# Side-chain replacements in an antibody Fv against a V-set domain protein

The target is an immunoglobulin V-set domain-containing protein from Carangaria: MSPWFSFVALTLVEMQTLNIIGHVGKRVSFVCSDWNAWTNVKSNVKYLCISPCKADKHIIIKAESGRTKRKDRIELINRGQDLFVSITHLQMSDSKKYFCGVERTGPDLLREVNLKVTDGKFEFSILISTKYHPFVKK

The starting Fv, with heavy (H:) and light (L:) chains each numbered sequentially, is: VH: EVQLQQSGAELVKPGASVKLSCTASGFTSTNLAIHWVKQRPEKGLEWIGRIFPEFDFVKYDPKFQDKATITADTSSNTAYLQLSSLTSEDTAVYYCAGDEGDGLHYWGQGTTLTVSS VL: DIQMTQSPASLSASVGETVTITCRASGNIYGYLAWYQQKQGKSPQLLVYNANKLADGVPSRFSGSGSGTQYSLKINSLQPEDFGSYYCQHDYNDPYTFGGGTKLEIK

Predicted complex (target, then binder):
């Protein structure tokens, strides 16, 4: 038996990135769920963050479990297991990488969300088939 | 106050499908989820699943995933439970229930489904 | 999936007595437990949510308690309108599941 055993703690399955397409002047809605964590995240504070999501200044909006928060054009609904996000009156400048985050005692859990806003007509059927089923409305 | 009105009793033959409805009124929140619950005397209450209509986001108990389809029409504030390939095991009262984050506060009156040859 | 084991399945009691119904979860549900009352021929009604919070309009003779995997509903000083069936339910994760129910009958 080696006293200098090195081991790889292969801890977590890769979480799927959400890829969302929205249209100028319209609303986009998406759900961050299936956090694949060892511990309960139902009671945890959750948030929407802009890339690189490395400091508090990157956090756009956060909500305690069971709470709905609104800031500018963003609504964040923390239903415990699921985090619901809506952004209204989309602008081209909303096109960026976001993260859904979960605060916890250890490192936060992050789910990557790529939002692309277009000003042309586009059928959104391709993205409806993703696991998290983001839903673009008017 | 939120009220849930369910469609009327159904008598159907085995192998058919049925679509039950639940119309919500009196709510002011986009945070309303609609759950479906099955009740048979021997089995008590069984959670089928829920829909969060504003996000078209549905979750099912795996036991019902091949039996039930939950949808909603936000323009009419109506949620639907479709049951397919009906058998005598599907004979039950089906409830819809409303949830704004802290338990199932609002209940419809129930719809009795009878599956009989 | 978390299973809820409710006991007793039936219970006879007199008006004025205090009764306790228990519910055990097969895994930790962290206080995400609700209690429902169902009178014969009626829809269920929420009594308690988050283990110990009374729903609006529920008399204070009802109380919920517990943590982890063990939860209880206590009914002090039973009234005639309290007889019926009681169900616990967890809403910690999907799927939600109900206990098997307790039928509370007048002695």
């Amino acid at each position: 038996m080696s006293p200098w055993f090195s081991f790889v703690a292969l801890t977590l399955v890769e979480m799927q990135t959400l890829n969302i397409i929205g249209h100028v002047g319209k609303r986009v809605s998406f759900v961050c769920s299936d956090w694949n964590a060892w511990t309960n995240v139902k009671s945890n504070v959750k948030y929407l963050c802009i890339s690189p999501c490395k400091a508090d200044k990157h956090i756009i909006i956060k909500a305690e479990s069971g709470r709905t928060k609104r800031k500018d054009r963003i609504e964040l609904i923390n239903r415990g297991q699921d985090l619901f996000v809506s952004i209204t009156h989309l602008q081209m400048s909303d096109s960026k990488k976001y993260f859904c985050g979960v605060e916890r005692t250890g490192p936060d859990l992050l789910r990557e969300v790529n939002l692309k806003v277009t000003d042309g007509k586009f059928e959104f059927s391709i993205l409806i088939s993703t696991k998290y089923h983001p839903f673009v409305k008017k | 106050e939120v009220q849930l009105q369910q469609s009327g009793a159904e008598l159907v033959k085995p192998g058919a499908s049925v679509k039950l409805s639940c119309t919500a009124s009196g709510f002011t929140s986009t945070n309303l989820a609609i759950h479906w619950v099955k009740q048979r005397p021997e089995k008590g209450l069984e959670w089928i699943g829920r829909i969060f209509p504003e996000f078209d986001f549905v979750k099912y108990d795996p036991k019902f995933q091949d039996k039930a389809t939950i949808t909603a029409d936000t323009s009419s504030n109506t949620a639907y439970l479709q049951l397919s390939s009906l058998t005598s095991e599907d004979t039950a009262v089906y409830y819809c229930a409303g949830d704004e984050g802290d338990g199932l506060h609002y209940w419809g009156q129930g719809t009795t489904l009878t599956v009989s040859s | 999936d978390i299973q809820m084991t409710q006991s007793p399945a039936s219970l006879s009691a007199s008006v004025g007595e205090t009764v306790t119904i228990t519910c055990r979860a097969s895994g930790n549900i962290y206080g995400y437990l609700a209690w429902y009352q169902q009178k014969q021929g009626k829809s269920p009604q929420l009594l308690v949510y988050n283990a110990n919070k009374l729903a609006d309009g529920v008399p204070s003779r009802f109380s919920g308690s517990g943590s982890g995997t063990q939860y209880s509903l206590k009914i002090n000083s039973l009234q005639p309108e309290d007889f019926g069936s009681y169900y616990c339910q967890h809403d910690y994760n999907d799927p939600y599941t109900f206990g098997g129910g307790t039928k509370l009958e007048i002695k």

All structures and outcomes here are computed predictions; none comes from a binding experiment.

## H:G101L

Does the H:G101L design hold the target more tightly than its parent, the starting Fv? By prediction, yes, and it becomes the new parent.

In CDR-H3, H:G101 only grazes target R79, whereas leucine packs against target G66. The pose shifts: H:E100 gains a backbone hydrogen bond to target R79, H:D102 forms a salt bridge with target K42, and L:D94 no longer sits near the like charge of target D82. The benefit may come from both the added packing and this resettling.

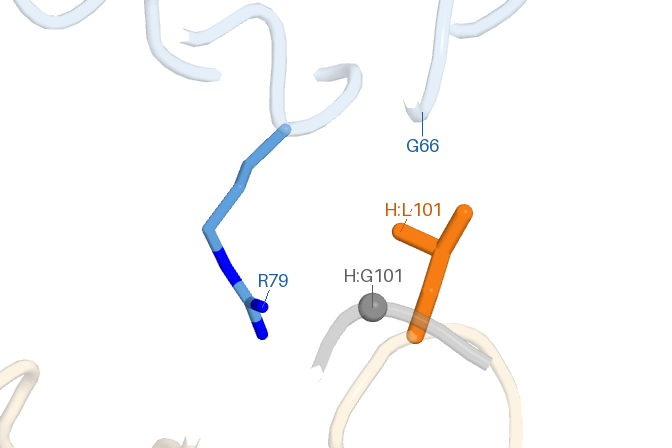
H:G101L, with the old residue in gray, the new one in orange, and target G66 and R79 in blue. These views use one predicted model apiece and draw its polar contacts as dashes; the text goes by what most predictions agree on, which may be fewer bonds.

## L:N93Y

Would you say L:N93Y binds less or more avidly than the parent? Less avidly, as modelled, so asparagine stays.

Either residue at this CDR-L3 position merely brushes target Q81. The contacts do not explain the loss.

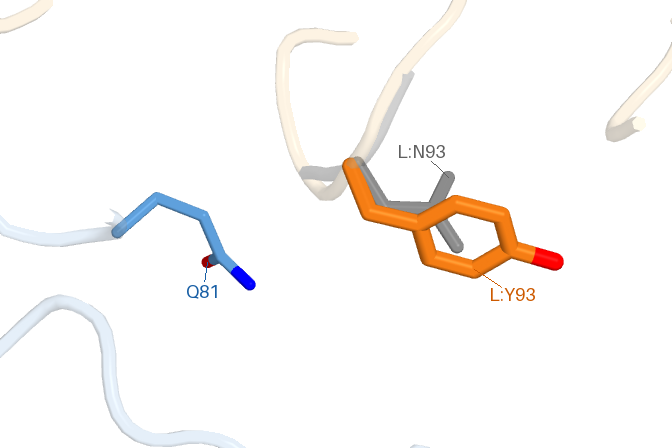
L:N93Y beside target Q81, with the old binder laid onto the new pose.

## H:F57P + L:Y30N

What should we expect from H:F57P + L:Y30N? Predicted binding is greatly impaired, and the parent stands.

In the parent, H:F57 of CDR-H2 rests against target V31, D82 and F84, and L:Y30 of CDR-L1 against target N40. The new design cannot be placed reliably, so its contacts are unknown. Losing aromatic packing is a plausible cause, and proline may also distort its loop, but the two replacements cannot be judged separately.

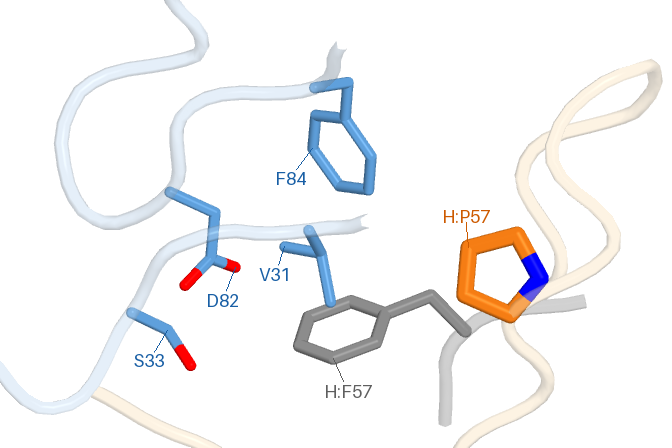
H:F57P with target V31, S33, D82 and F84.

## H:D102N + L:Y30R

Does H:D102N + L:Y30R retain less affinity than the parent? No, its computed affinity is about the same, and neither replacement is kept.

In CDR-H3, neutral H:N102 hydrogen-bonds to target K42 where aspartate makes a salt bridge. L:R30 gives up tyrosine's packing against target N40 and only skims target W38 and T39. Elsewhere, H:N31 gains a hydrogen bond to target T68. These changes may each be minor, or they may cancel.

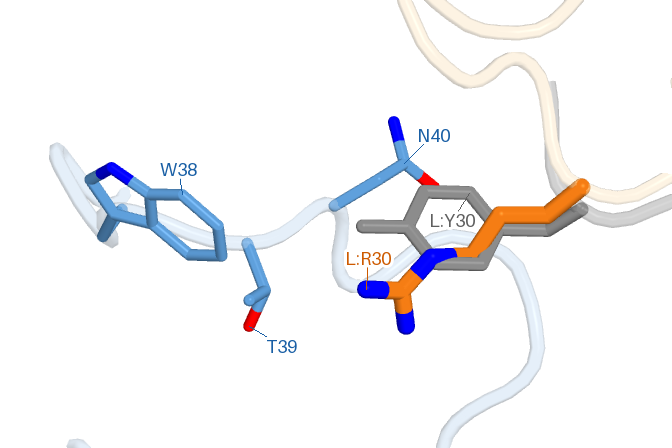
L:Y30R with target W38, T39 and N40.

## H:F57N + L:Y30L

Does H:F57N + L:Y30L tighten the hold on the target? Seemingly not; the predicted grip loosens sharply, and the pair is dropped.

H:N57 still meets target F84 but loses target V31 and D82, while L:L30 finds no steady partner. Also lost are H:F55's packing against target V31, H:K59's salt bridge with target D34, and H:E100's backbone hydrogen bond to target R79. A small polar side chain probably covers this largely hydrophobic patch poorly, although L:Y30L may share the blame.

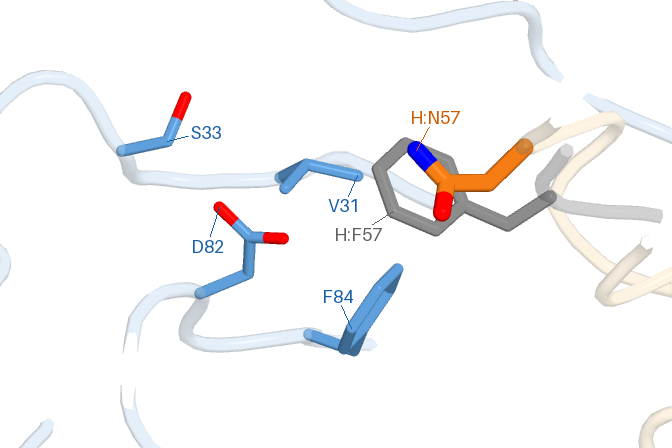
H:F57N with target V31, S33, D82 and F84.

## L:Y92L

Is the L:Y92L design a less or more avid binder than the parent? More avid, the prediction says, and the replacement is carried forward.

The CDR-L3 tyrosine lies against target N40 and makes a backbone hydrogen bond to target Q81. Leucine touches target N40, K42 and Q81 only lightly. Thinner contacts do not explain a gain, though perhaps a smaller side chain is easier to accommodate beside these loops.

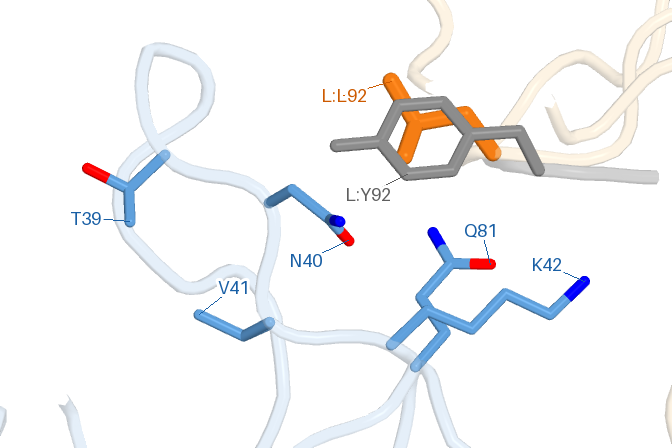
L:Y92L with target T39, N40, V41, K42 and Q81.

## L:D94E

How is L:D94E expected to fare against the parent? Binding is predicted to suffer, so aspartate remains.

L:D94 in CDR-L3 hydrogen-bonds to target Q81, whereas glutamate makes no lasting contact. L:L92 gains a backbone hydrogen bond to target Q81, but H:F55 loses its packing against target V85. Since the charge is unchanged, the extra methylene may carry the carboxylate past its partner.

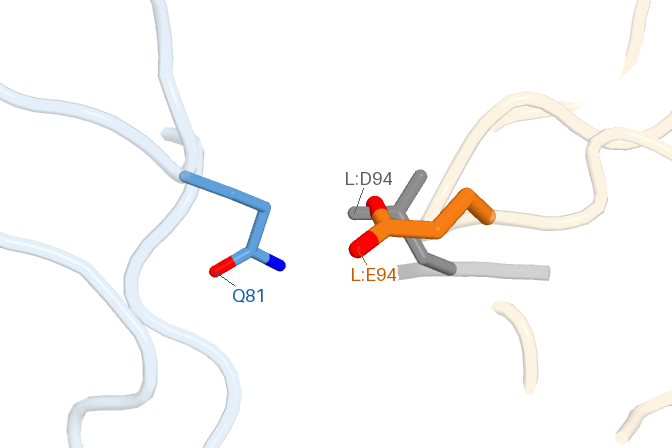
L:D94E with target Q81.

## H:N31W

Does H:N31W leave the design with less affinity? No, the modelled affinity is much the same, and the parent is unchanged.

In CDR-H1, tryptophan keeps asparagine's backbone hydrogen bond to target R79 and adds packing against target I77. Meanwhile, L:Y32 loses its hydrogen bond to the backbone of target S43. That loss may offset the new hydrophobic contact.

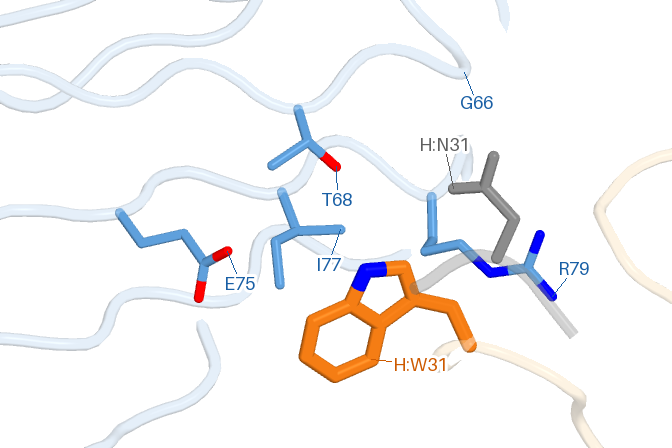
H:N31W with target G66, T68, E75, I77 and R79.

## H:N31V + L:Y32K

Does H:N31V + L:Y32K grip the target more firmly? The prediction says yes, and this design becomes the parent.

H:V31 reaches target I77 while preserving the backbone hydrogen bond to target R79. In CDR-L1, L:K32 lies against target K42 as tyrosine does, and a hydrogen bond to target S43 takes the place of tyrosine's bond to that residue's backbone. The pose shifts, adding backbone hydrogen bonds from H:L101 to target K42 and from L:L92 to target Q81, while H:F55 leaves target V85.

Tryptophan also reaches target I77 without a benefit, so that contact alone seems insufficient. The new pose may matter, and neither replacement can claim sole credit.

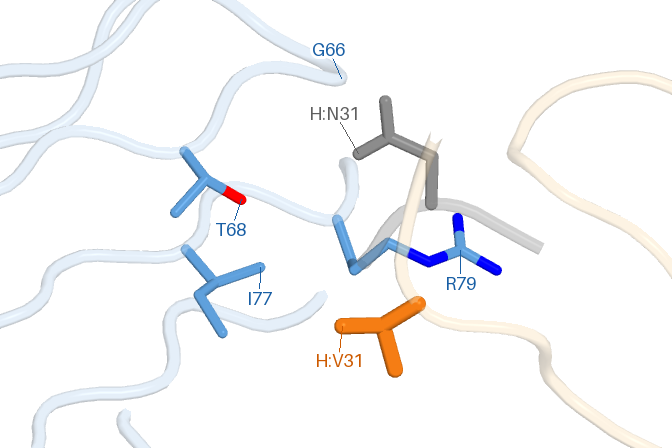
H:N31V with target G66, T68, I77 and R79.

## H:L101S

Can you tell whether H:L101S binds less or more avidly than the parent? Far less avidly, by computation, so leucine stays.

Leucine packs against target G66 and R79 and makes a backbone hydrogen bond to target K42. Serine manages only a glancing contact with target R79, and L:L92 loses its backbone hydrogen bond to target Q81. With glycine and serine both faring worse than leucine, nonpolar bulk here appears to help seat CDR-H3.

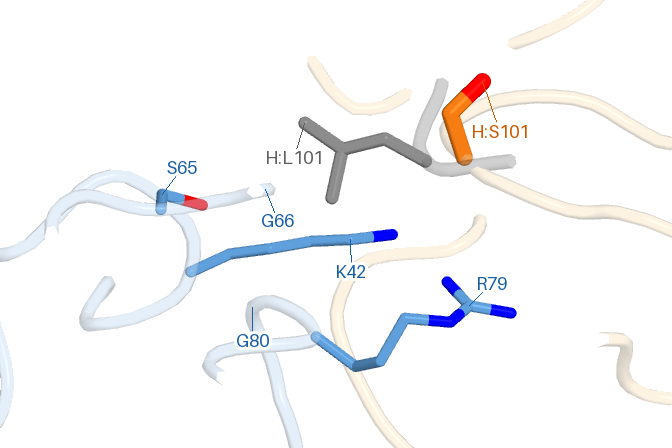
H:L101S with target K42, S65, G66, R79 and G80.

## H:T30D

What is the expected outcome of H:T30D? Weaker predicted binding than the parent's, and the replacement is set aside.

H:T30 in CDR-H1 hardly reaches target G66 and R79. Aspartate brings a negative charge close to target E75, so repulsion is the likely cost. Even a position with little contact can do harm.

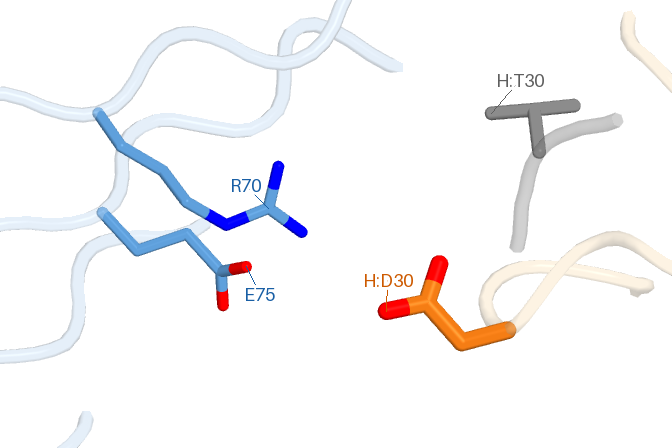
H:T30D near target R70 and E75, with the old binder laid onto the new pose.

## H:F52V + H:D102Y

Does H:F52V + H:D102Y retain less affinity than the parent? Yes, it is predicted to retain less, and neither replacement goes forward.

H:F52 in CDR-H2 spans target R79 and F84, but valine reaches only the latter. H:Y102 packs against target K42 without aspartate's salt bridge. As the pose shifts, H:L32 meets target R79, but H:D99 loses its salt bridge to that arginine, and H:V31 loses its contacts with target I77 and R79. A poorer hold on either basic target residue could explain the decline.

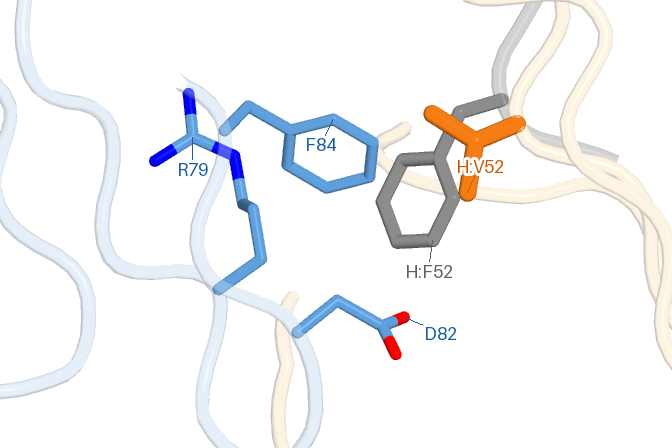
H:F52V with target R79, D82 and F84.

## H:T30S + H:F52L

Does H:T30S + H:F52L hold on more tightly? Seemingly not; its modelled grip loosens, and the parent stands.

H:S30 loses threonine's faint contacts with target G66 and R79. H:L52 meets target R79 and F84 just as phenylalanine does, but L:L92 loses its backbone hydrogen bond to target Q81. A flat ring may suit those arginine and phenylalanine neighbours better than a branched chain, although the serine could also contribute.

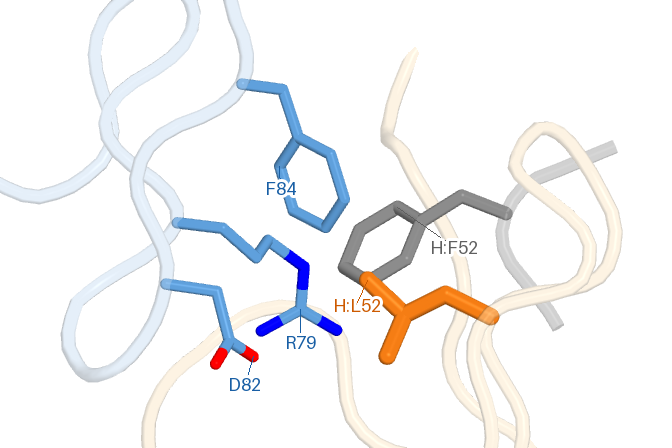
H:F52L with target R79, D82 and F84.

## H:F57Y

Would you expect H:F57Y to bind less or more avidly? About equally, by prediction, and phenylalanine is retained.

Tyrosine preserves the packing against target V31, D82 and F84, trading contact with target Y132 for a hydrogen bond to target S33. The shared ring seems to be what counts, with no net gain from the hydroxyl.

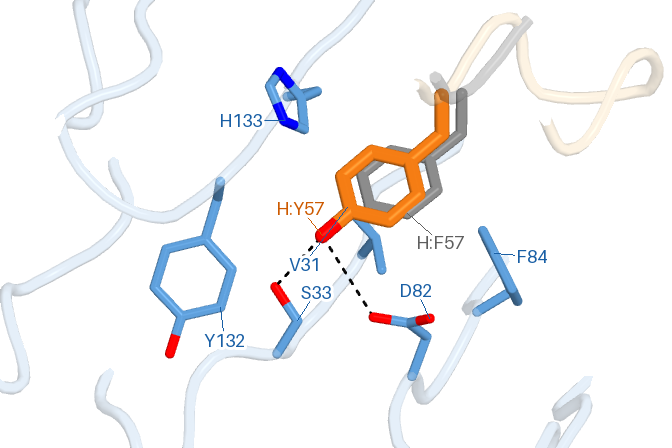
H:F57Y with target V31, S33, D82, F84, Y132 and H133.

## H:N31V + H:G101L + L:Y32K + L:Y92L

The best design carries these four replacements and is predicted to bind far better than the starting Fv: VH: EVQLQQSGAELVKPGASVKLSCTASGFTSTVLAIHWVKQRPEKGLEWIGRIFPEFDFVKYDPKFQDKATITADTSSNTAYLQLSSLTSEDTAVYYCAGDELDGLHYWGQGTTLTVSS VL: DIQMTQSPASLSASVGETVTITCRASGNIYGKLAWYQQKQGKSPQLLVYNANKLADGVPSRFSGSGSGTQYSLKINSLQPEDFGSYYCQHDLNDPYTFGGGTKLEIK

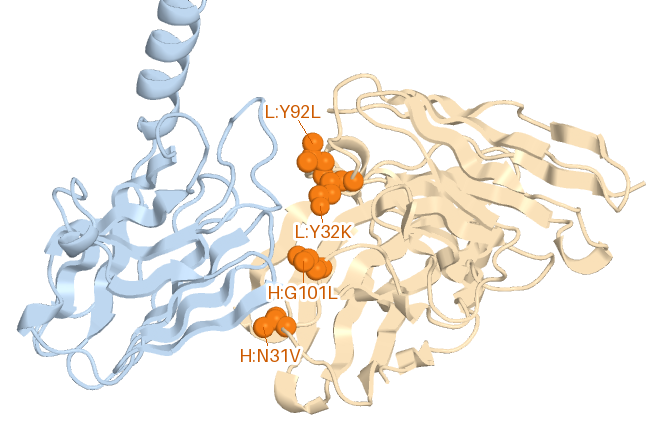
The whole final complex, with the target pale blue, the binder pale orange, and side chains that differ from the start as orange spheres.

So what does this target want from a binder? The predictions favor surrounding target R79 and K42. The clearest preference is for nonpolar bulk at H:L101, which engages both, while acidic H:D99 pairs with the arginine, and H:D102 and L:D91 with the lysine. They also favor aromatic rings at H:F52 and H:F57 around target F84, though the evidence for needing them comes from paired replacements. H:F55 shares that patch, and H:R50 and H:K59 pair with target D82 and D34, but these three binder positions are untested.

Elsewhere, the predictions favor H:V31 together with L:K32, leucine over tyrosine at L:92, and the short polar side chains of L:N93 and L:D94. They argue against a small residue at H:101, stripping rings from CDR-H2, and placing an acid at H:30 beside target E75.